Substitutions in a minibinder against ribosomal protein uL30

The target was large ribosomal subunit protein uL30 from Xanthomonadales.

Target sequence: MAKTKATAAKTIRVRLFKSINGCQERHRVSVRALGLRKLNDVRELVDSPSVRGLVNQVSYLVRIEESA

Starting binder sequence: SPPSPLDRIVEISEKLEEKGMPSAHRVMVMFVLKLMKDPKAYENVDEVADIFEDILAAESPEEVDAGLDEVLKIINQ

Predicted starting complex, target first:
Amino acid sequence: MAKTKATAAKTIRVRLFKSINGCQERHRVSVRALGLRKLNDVRELVDSPSVRGLVNQVSYLVRIEESA
Amino acid sequence: SPPSPLDRIVEISEKLEEKGMPSAHRVMVMFVLKLMKDPKAYENVDEVADIFEDILAAESPEEVDAGLDEVLKIINQ
């Protein structure tokens, strides 16, 4: 089985590891803007300063993971 | 009880993802970051939401670009 590796734009993998229930609205909105809705959701996002800025602001809820 | 002003922002962000509009989504993320850093930006939420709704309804790239430029001006004021 041949392994094909396509060239892709830089992305980061982001996980919601803590529930957003009870968080301040602006933190909840930030998580939802990243595309995360439920506990343990994972999204691949373009690695940009604005995405990293949001992750940083809600780092107690959201963690960057290494892509496989 | 009435939905929060930020509920519109969340719904729009989800629609931008669904429609595959990554440039518009990036600008939305920039606005959300501004909301995290400057609570006065909350005064602009409905205006920004209105612009993004026009972006979602746009039929040409020129209309999208004009809307995004308007949002960027608000972000940078």

All structures, and all verdicts on whether binding rose, fell or held, were computed rather than measured.

1. S13Y replaced Ser13 in the binder's first helix, which grazed target Arg32 and Ala33. Once it was introduced, the predicted interaction weakened sharply, and the starting design remained the parent, the best design so far. The variant could not be placed reliably on the target. A tyrosine ring was probably too bulky for the space around the serine.

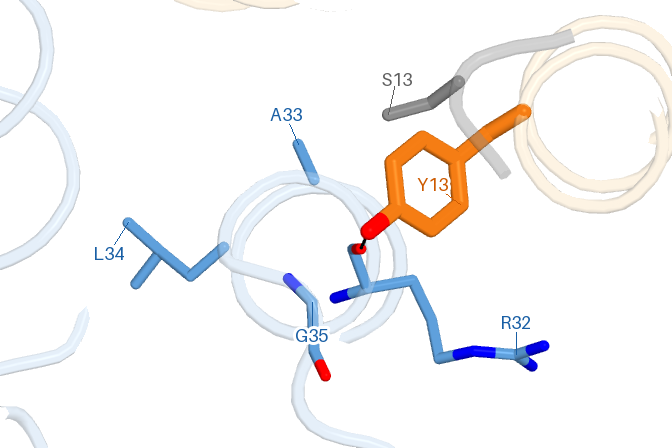
S13Y, with the old side chain in gray, the new one in orange, and target Arg32, Ala33, Leu34 and Gly35 in blue. Here and below, any dashes link polar atoms that lie close in one sampled model; the discussion ignores those that don't recur across predictions.

2. M36E changed Met36 in the binder's second helix, which lay against target Arg26, His27, Ser30 and Gln57 and made a backbone hydrogen bond to that arginine. The predicted consequence was weakened binding, so the parent was kept. No dependable bound arrangement emerged. Even with an arginine nearby, a carboxylate apparently could not replace methionine's flexible, nonpolar packing.

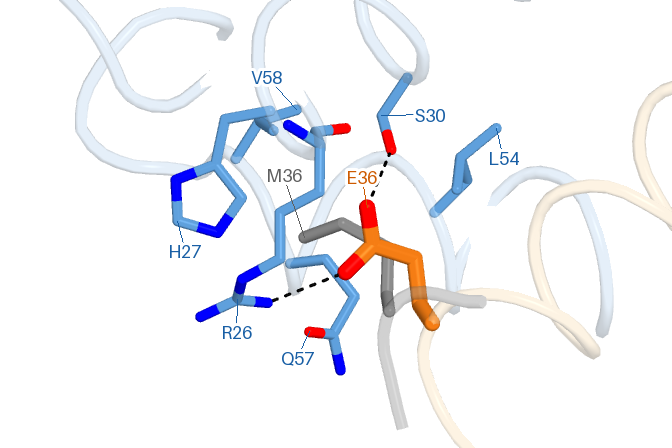
M36E with target Arg26, His27, Ser30 and Gln57.

3. S4K altered the binder's loop residue Ser4, which hydrogen-bonded to target Glu25. It was flagged as leaving predicted affinity about the same and was not adopted. Lys4 rested against Glu25 but also approached the like charge of target Arg28, so any attraction may have been offset by repulsion and the missing hydrogen bond.

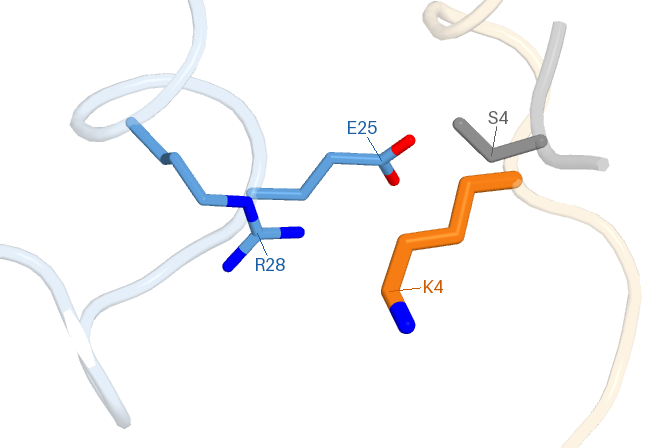
S4K with target Glu25 and Arg28.

4. E17H replaced Glu17 in the binder's first helix, in marginal contact with target Gly35. It yielded a binder expected to grip about as firmly as the parent, which was retained. His17 found no lasting partner, which may explain the indifference. Elsewhere, binder Ser13 gained a hydrogen bond to the backbone of target Ala33, while binder Val32 lost contact with target Val29.

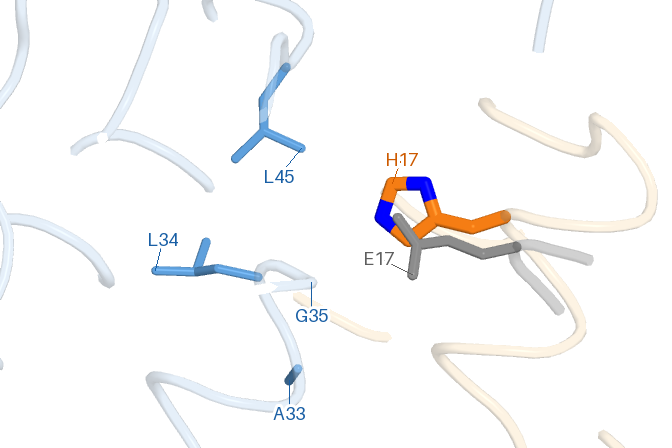
E17H with target Ala33, Leu34, Gly35 and Leu45.

5. R26D reversed the charge of the binder's Arg26, a second-helix residue that only brushed target Ser50. It was predicted to be beneficial for binding, and the variant became the parent. Asp26 hydrogen-bonded to target Ser48 and Ser50, suggesting that a short hydrogen-bond acceptor suited these serines better than a long arginine. The Ser13 bond appeared and the Val32 contact disappeared as in step 4, where they had brought no clear benefit.

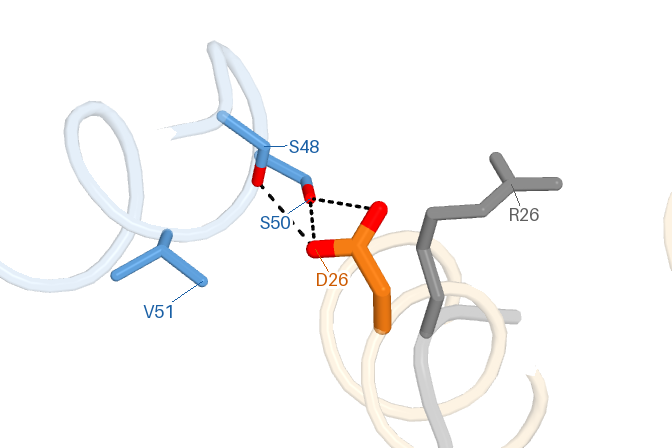
R26D with target Ser48, Ser50 and Val51.

6. L33K changed Leu33 in the binder's second helix, which covered target Ser50, Gly53 and Leu54. Once lysine was introduced, the modelled interaction became much weaker, and the substitution was dropped. Lys33 touched the same residues, and binder Met36 gained contact with target Ser30, so the contacts alone did not explain the loss. Burying a charge against a largely nonpolar patch was a plausible cost.

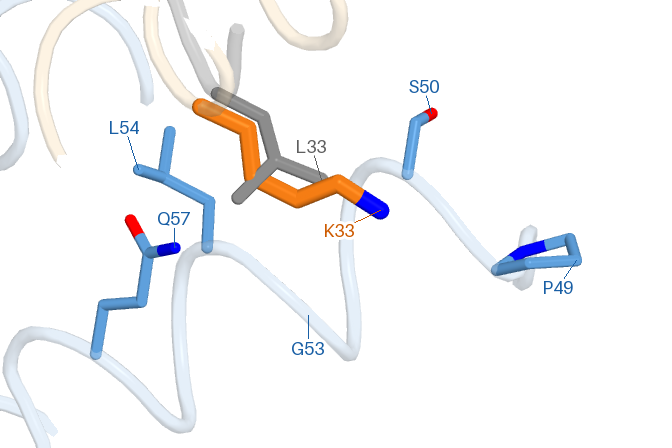
L33K with target Ser50, Gly53 and Leu54.

7. L6Y and L33V were made together. Leu6, in the binder's first helix, touched target Glu25 and Val29, while binder Leu33 met target Ser50, Gly53 and Leu54. The computed consequence was greatly weakened binding, and neither was kept. Tyr6 preserved the leucine's contacts, but Val33 reached only Leu54. Valine may have been too short, although its effect was not separated from the tyrosine's.

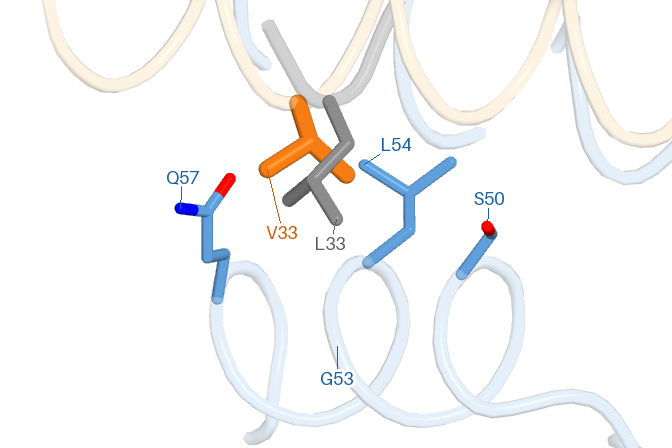
L33V with target Ser50, Gly53, Leu54 and Gln57.

8. L6F and L33V replaced the same binder leucines, one on target Glu25 and Val29, the other on target Ser50, Gly53 and Leu54. The pair was flagged for a large predicted affinity loss and set aside. Phe6 lost Glu25 and Val33 lost Gly53, although binder Glu14 gained contact with target Arg37. Suspicion fell on the shared L33V, but both variants also carried an aromatic ring at position 6.

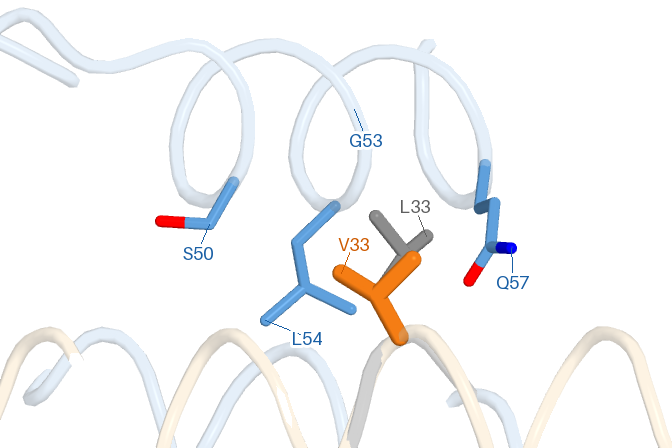
L33V, from the variant also carrying L6F, with target Ser50, Gly53, Leu54 and Gln57.

9. M36K replaced binder Met36, which in this parent leaned on target Arg26 and Gln57. It yielded a binder predicted to grip far less firmly, so the parent stood. The complex had no trustworthy geometry. Together with step 2, this suggested that the site preferred a nonpolar side chain to either charge, with lysine perhaps also repelled by target Arg26.

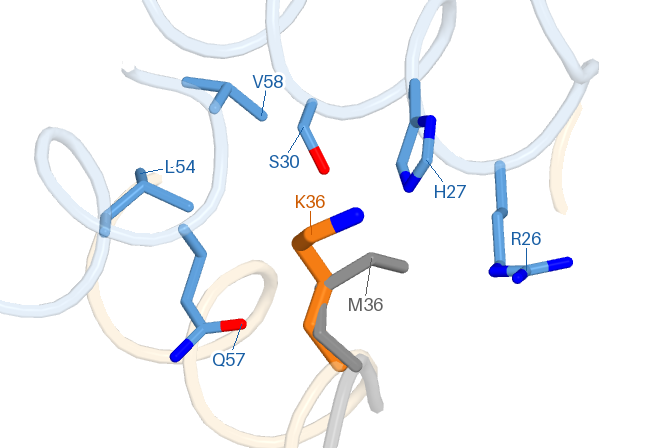
M36K with target Arg26, His27, Ser30 and Gln57.

10. V32A shortened Val32 in the binder's second helix, seated among target Ser30, Ala33 and Leu54. It was predicted to be highly detrimental to binding and was discarded. Ala32 made a backbone hydrogen bond to Ser30, which binder Met36 now touched, but packed only against Leu54. The binder's Ser4, Val10 and Glu14 lost interactions with target Glu25, Val29 and Arg32, respectively. Underfilling this site may have shifted the whole binder.

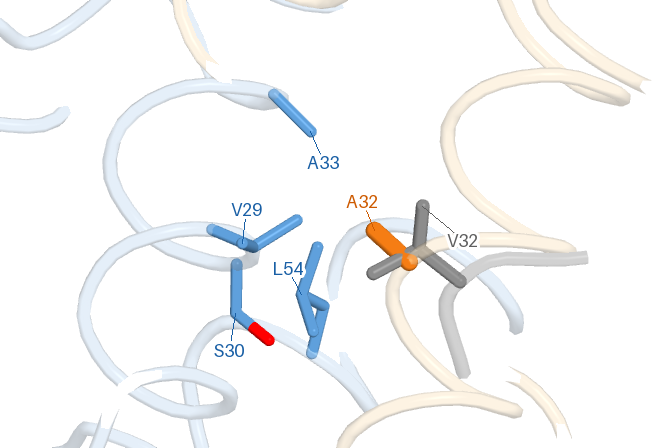
V32A with target Val29, Ser30, Ala33 and Leu54.

11. V29S changed the binder's Val29, a second-helix residue nestled against target Ser50, Val51 and Leu54. Once serine was introduced, the predicted interaction weakened greatly, and the parent was retained. Ser29 kept only Ser50. A new backbone hydrogen bond between binder Asp26 and that target serine apparently could not compensate for the lost hydrophobic contact.

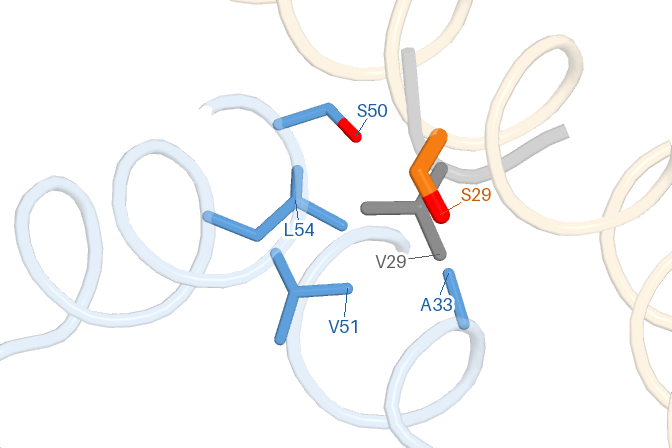
V29S with target Ala33, Ser50, Val51 and Leu54.

12. V32I added a carbon to binder Val32, which contacted target Ser30, Ala33 and Leu54. The modelled consequence was weakened binding, and the substitution was not kept. Ile32 held Ser30 and Leu54 but lost Ala33, and binder Ser13 lost its hydrogen bond to that alanine's backbone. Since both a smaller and a larger side chain fared worse, the site seemed closely fitted to valine.

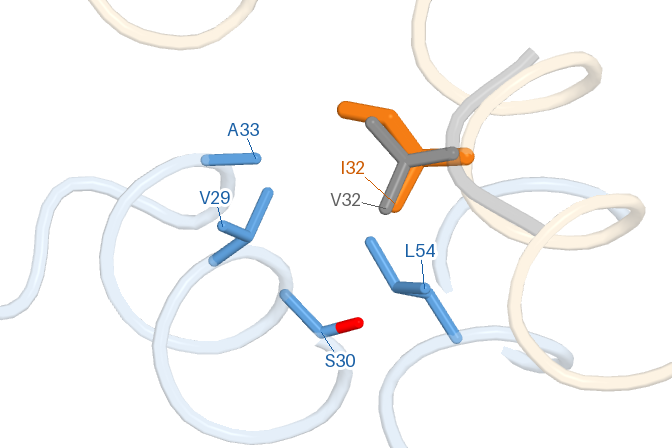
V32I with target Val29, Ser30, Ala33 and Leu54.

13. D26R and L33K together replaced binder Asp26, hydrogen-bonded to target Ser48 and Ser50, and binder Leu33, lying over target Ser50, Gly53 and Leu54. The pair was flagged for a steep fall in predicted affinity and rejected. No convincing binding mode was found. L33K alone had been very costly but had kept its contacts, so removing the aspartate may have taken away a remaining anchor.

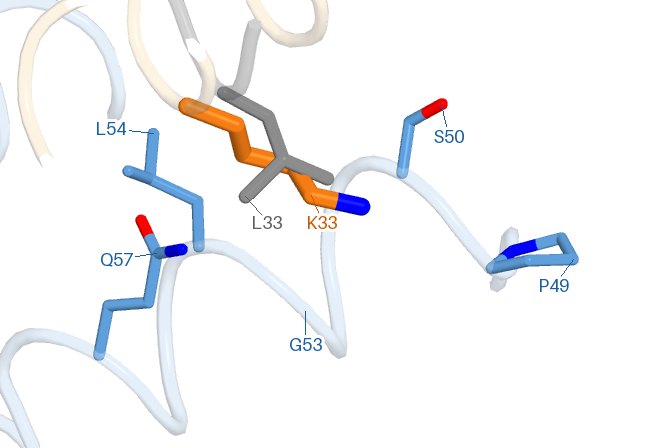
L33K, from the variant also carrying D26R, with target Ser50, Gly53 and Leu54.

14. S1F and K37S changed the binder's Ser1, a loop residue without a stable target contact, and Lys37, a second-helix residue that skimmed target Gln57. They yielded a binder expected to grip less firmly than the parent, and both were dropped. Neither new residue engaged the target consistently. The contacts offered no explanation, and neither substitution could be singled out.

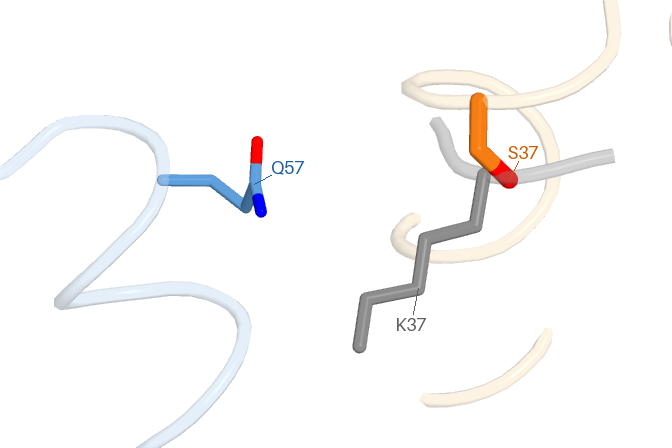
K37S with target Gln57.

15. V29D put a carboxylate where binder Val29 met target Ser50, Val51 and Leu54. It was computed to be severely detrimental to binding, leaving the parent in place. The variant's position on the target was uncertain. As with serine in step 11, a polar group probably made a poor partner for Val51 and Leu54, here with the added cost of stripping water from a charge.

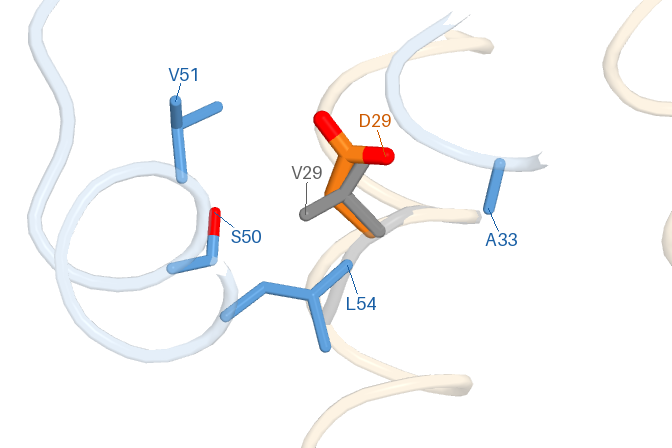
V29D laid onto the parent's pose, with target Ala33, Ser50, Val51 and Leu54.

16. E17I replaced binder Glu17, which in this parent lightly contacted target Leu34, Gly35 and Arg43. Once isoleucine was introduced, the predicted interaction strengthened, and the variant became the parent. Ile17 made only glancing contact with target Ala33, Leu34, Gly35 and Leu45, and binder Ser13 lost its bond to the Ala33 backbone. This mostly nonpolar edge may have suited isoleucine better than glutamate or histidine, though such faint contacts were thin evidence.

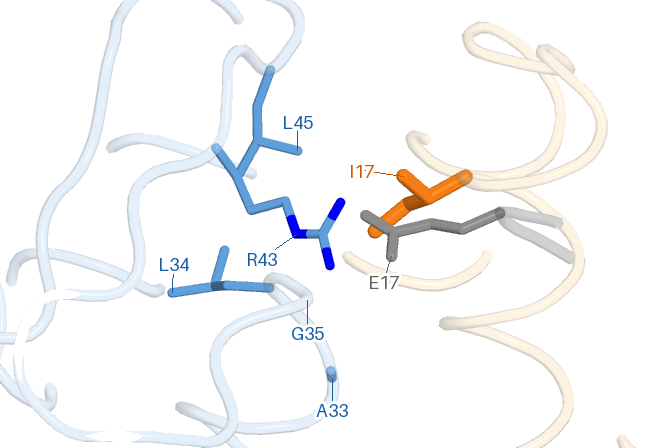
E17I with target Ala33, Leu34, Gly35, Arg43 and Leu45.

17. D7G and V10A trimmed the binder's first helix, where Asp7 had no persistent target partner and Val10 lay against target Val29 and Arg32. The predicted consequence was strengthened binding, and both were carried forward. Gly7 grazed target Glu25 and Val29, and Ala10 kept the valine's partners. Binder Glu14 gained a salt bridge to target Arg37 and binder Ile17 settled against target Arg43, while binder Leu6 left target Val29. Smaller side chains may have let the helix sit closer, and losing Asp7, near Glu25 in the starting design, may have eased repulsion. Neither substitution was tested alone.

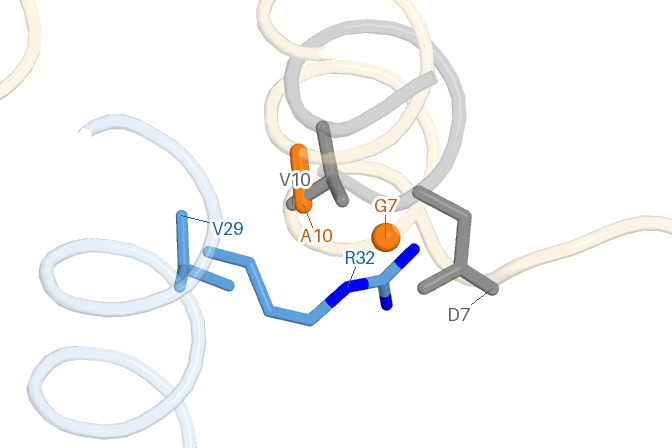
V10A and D7G with target Val29 and Arg32.

18. A10L enlarged binder Ala10, which faced target Val29 and Arg32. It was flagged for a large loss of predicted affinity and was not adopted. Leu10 kept both partners and binder Leu6 regained target Val29, but binder Ser4 and Leu6 lost target Glu25, and binder Ile17 lost target Arg43. Losses on both sides suggested that leucine wedged the helix away from the target.

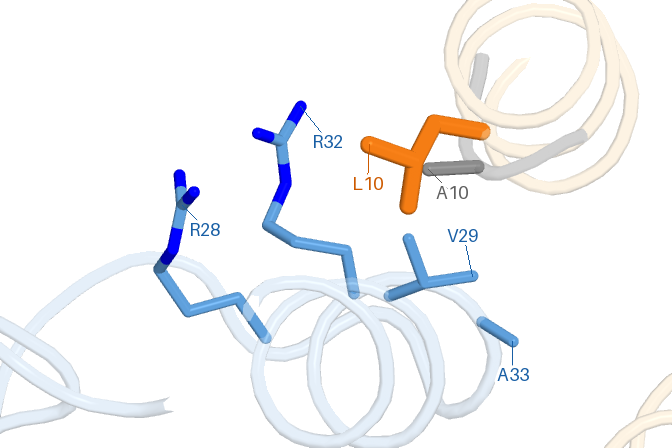
A10L with target Arg28, Val29, Arg32 and Ala33.

The best design overall came from step 17 and carried D7G, V10A, E17I and R26D. It was predicted to bind far better than the starting design, and its interface was modelled with confidence.

Final binder sequence: SPPSPLGRIAEISEKLIEKGMPSAHDVMVMFVLKLMKDPKAYENVDEVADIFEDILAAESPEEVDAGLDEVLKIINQ

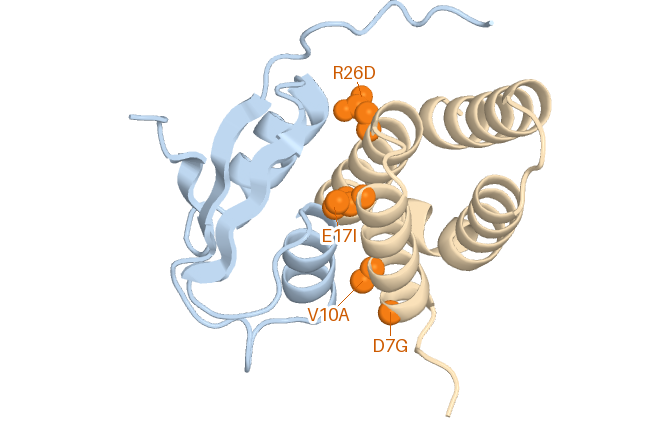
The whole final complex, with the target in pale blue, the binder in pale orange and the side chains that differ from the start as orange spheres.

The predictions favored a closely fitted nonpolar face on the binder's second helix: Val29, Val32 and Leu33 around target Leu54, and Met36 against target Arg26, His27 and Gln57. On the binder's first helix, they favored small residues at positions 7 and 10, taken as a pair, and the nonpolar isoleucine at 17.

Polar contacts bordered this face in the favored design. Binder Asp26 hydrogen-bonded to target Ser48, binder Ser4 to target Glu25, and binder Ser13 and His25 to the backbone of target Ala33. Binder Glu14 formed salt bridges with target Arg32 and Arg37, although neither it nor His25 was varied.

On the binder, the predictions argued against polar residues at position 29, lysine at 33, either charge at 36, shrinking or enlarging Val32, and bulky side chains at 10 or 13. They also disfavored valine at 33 combined with an aromatic ring at 6.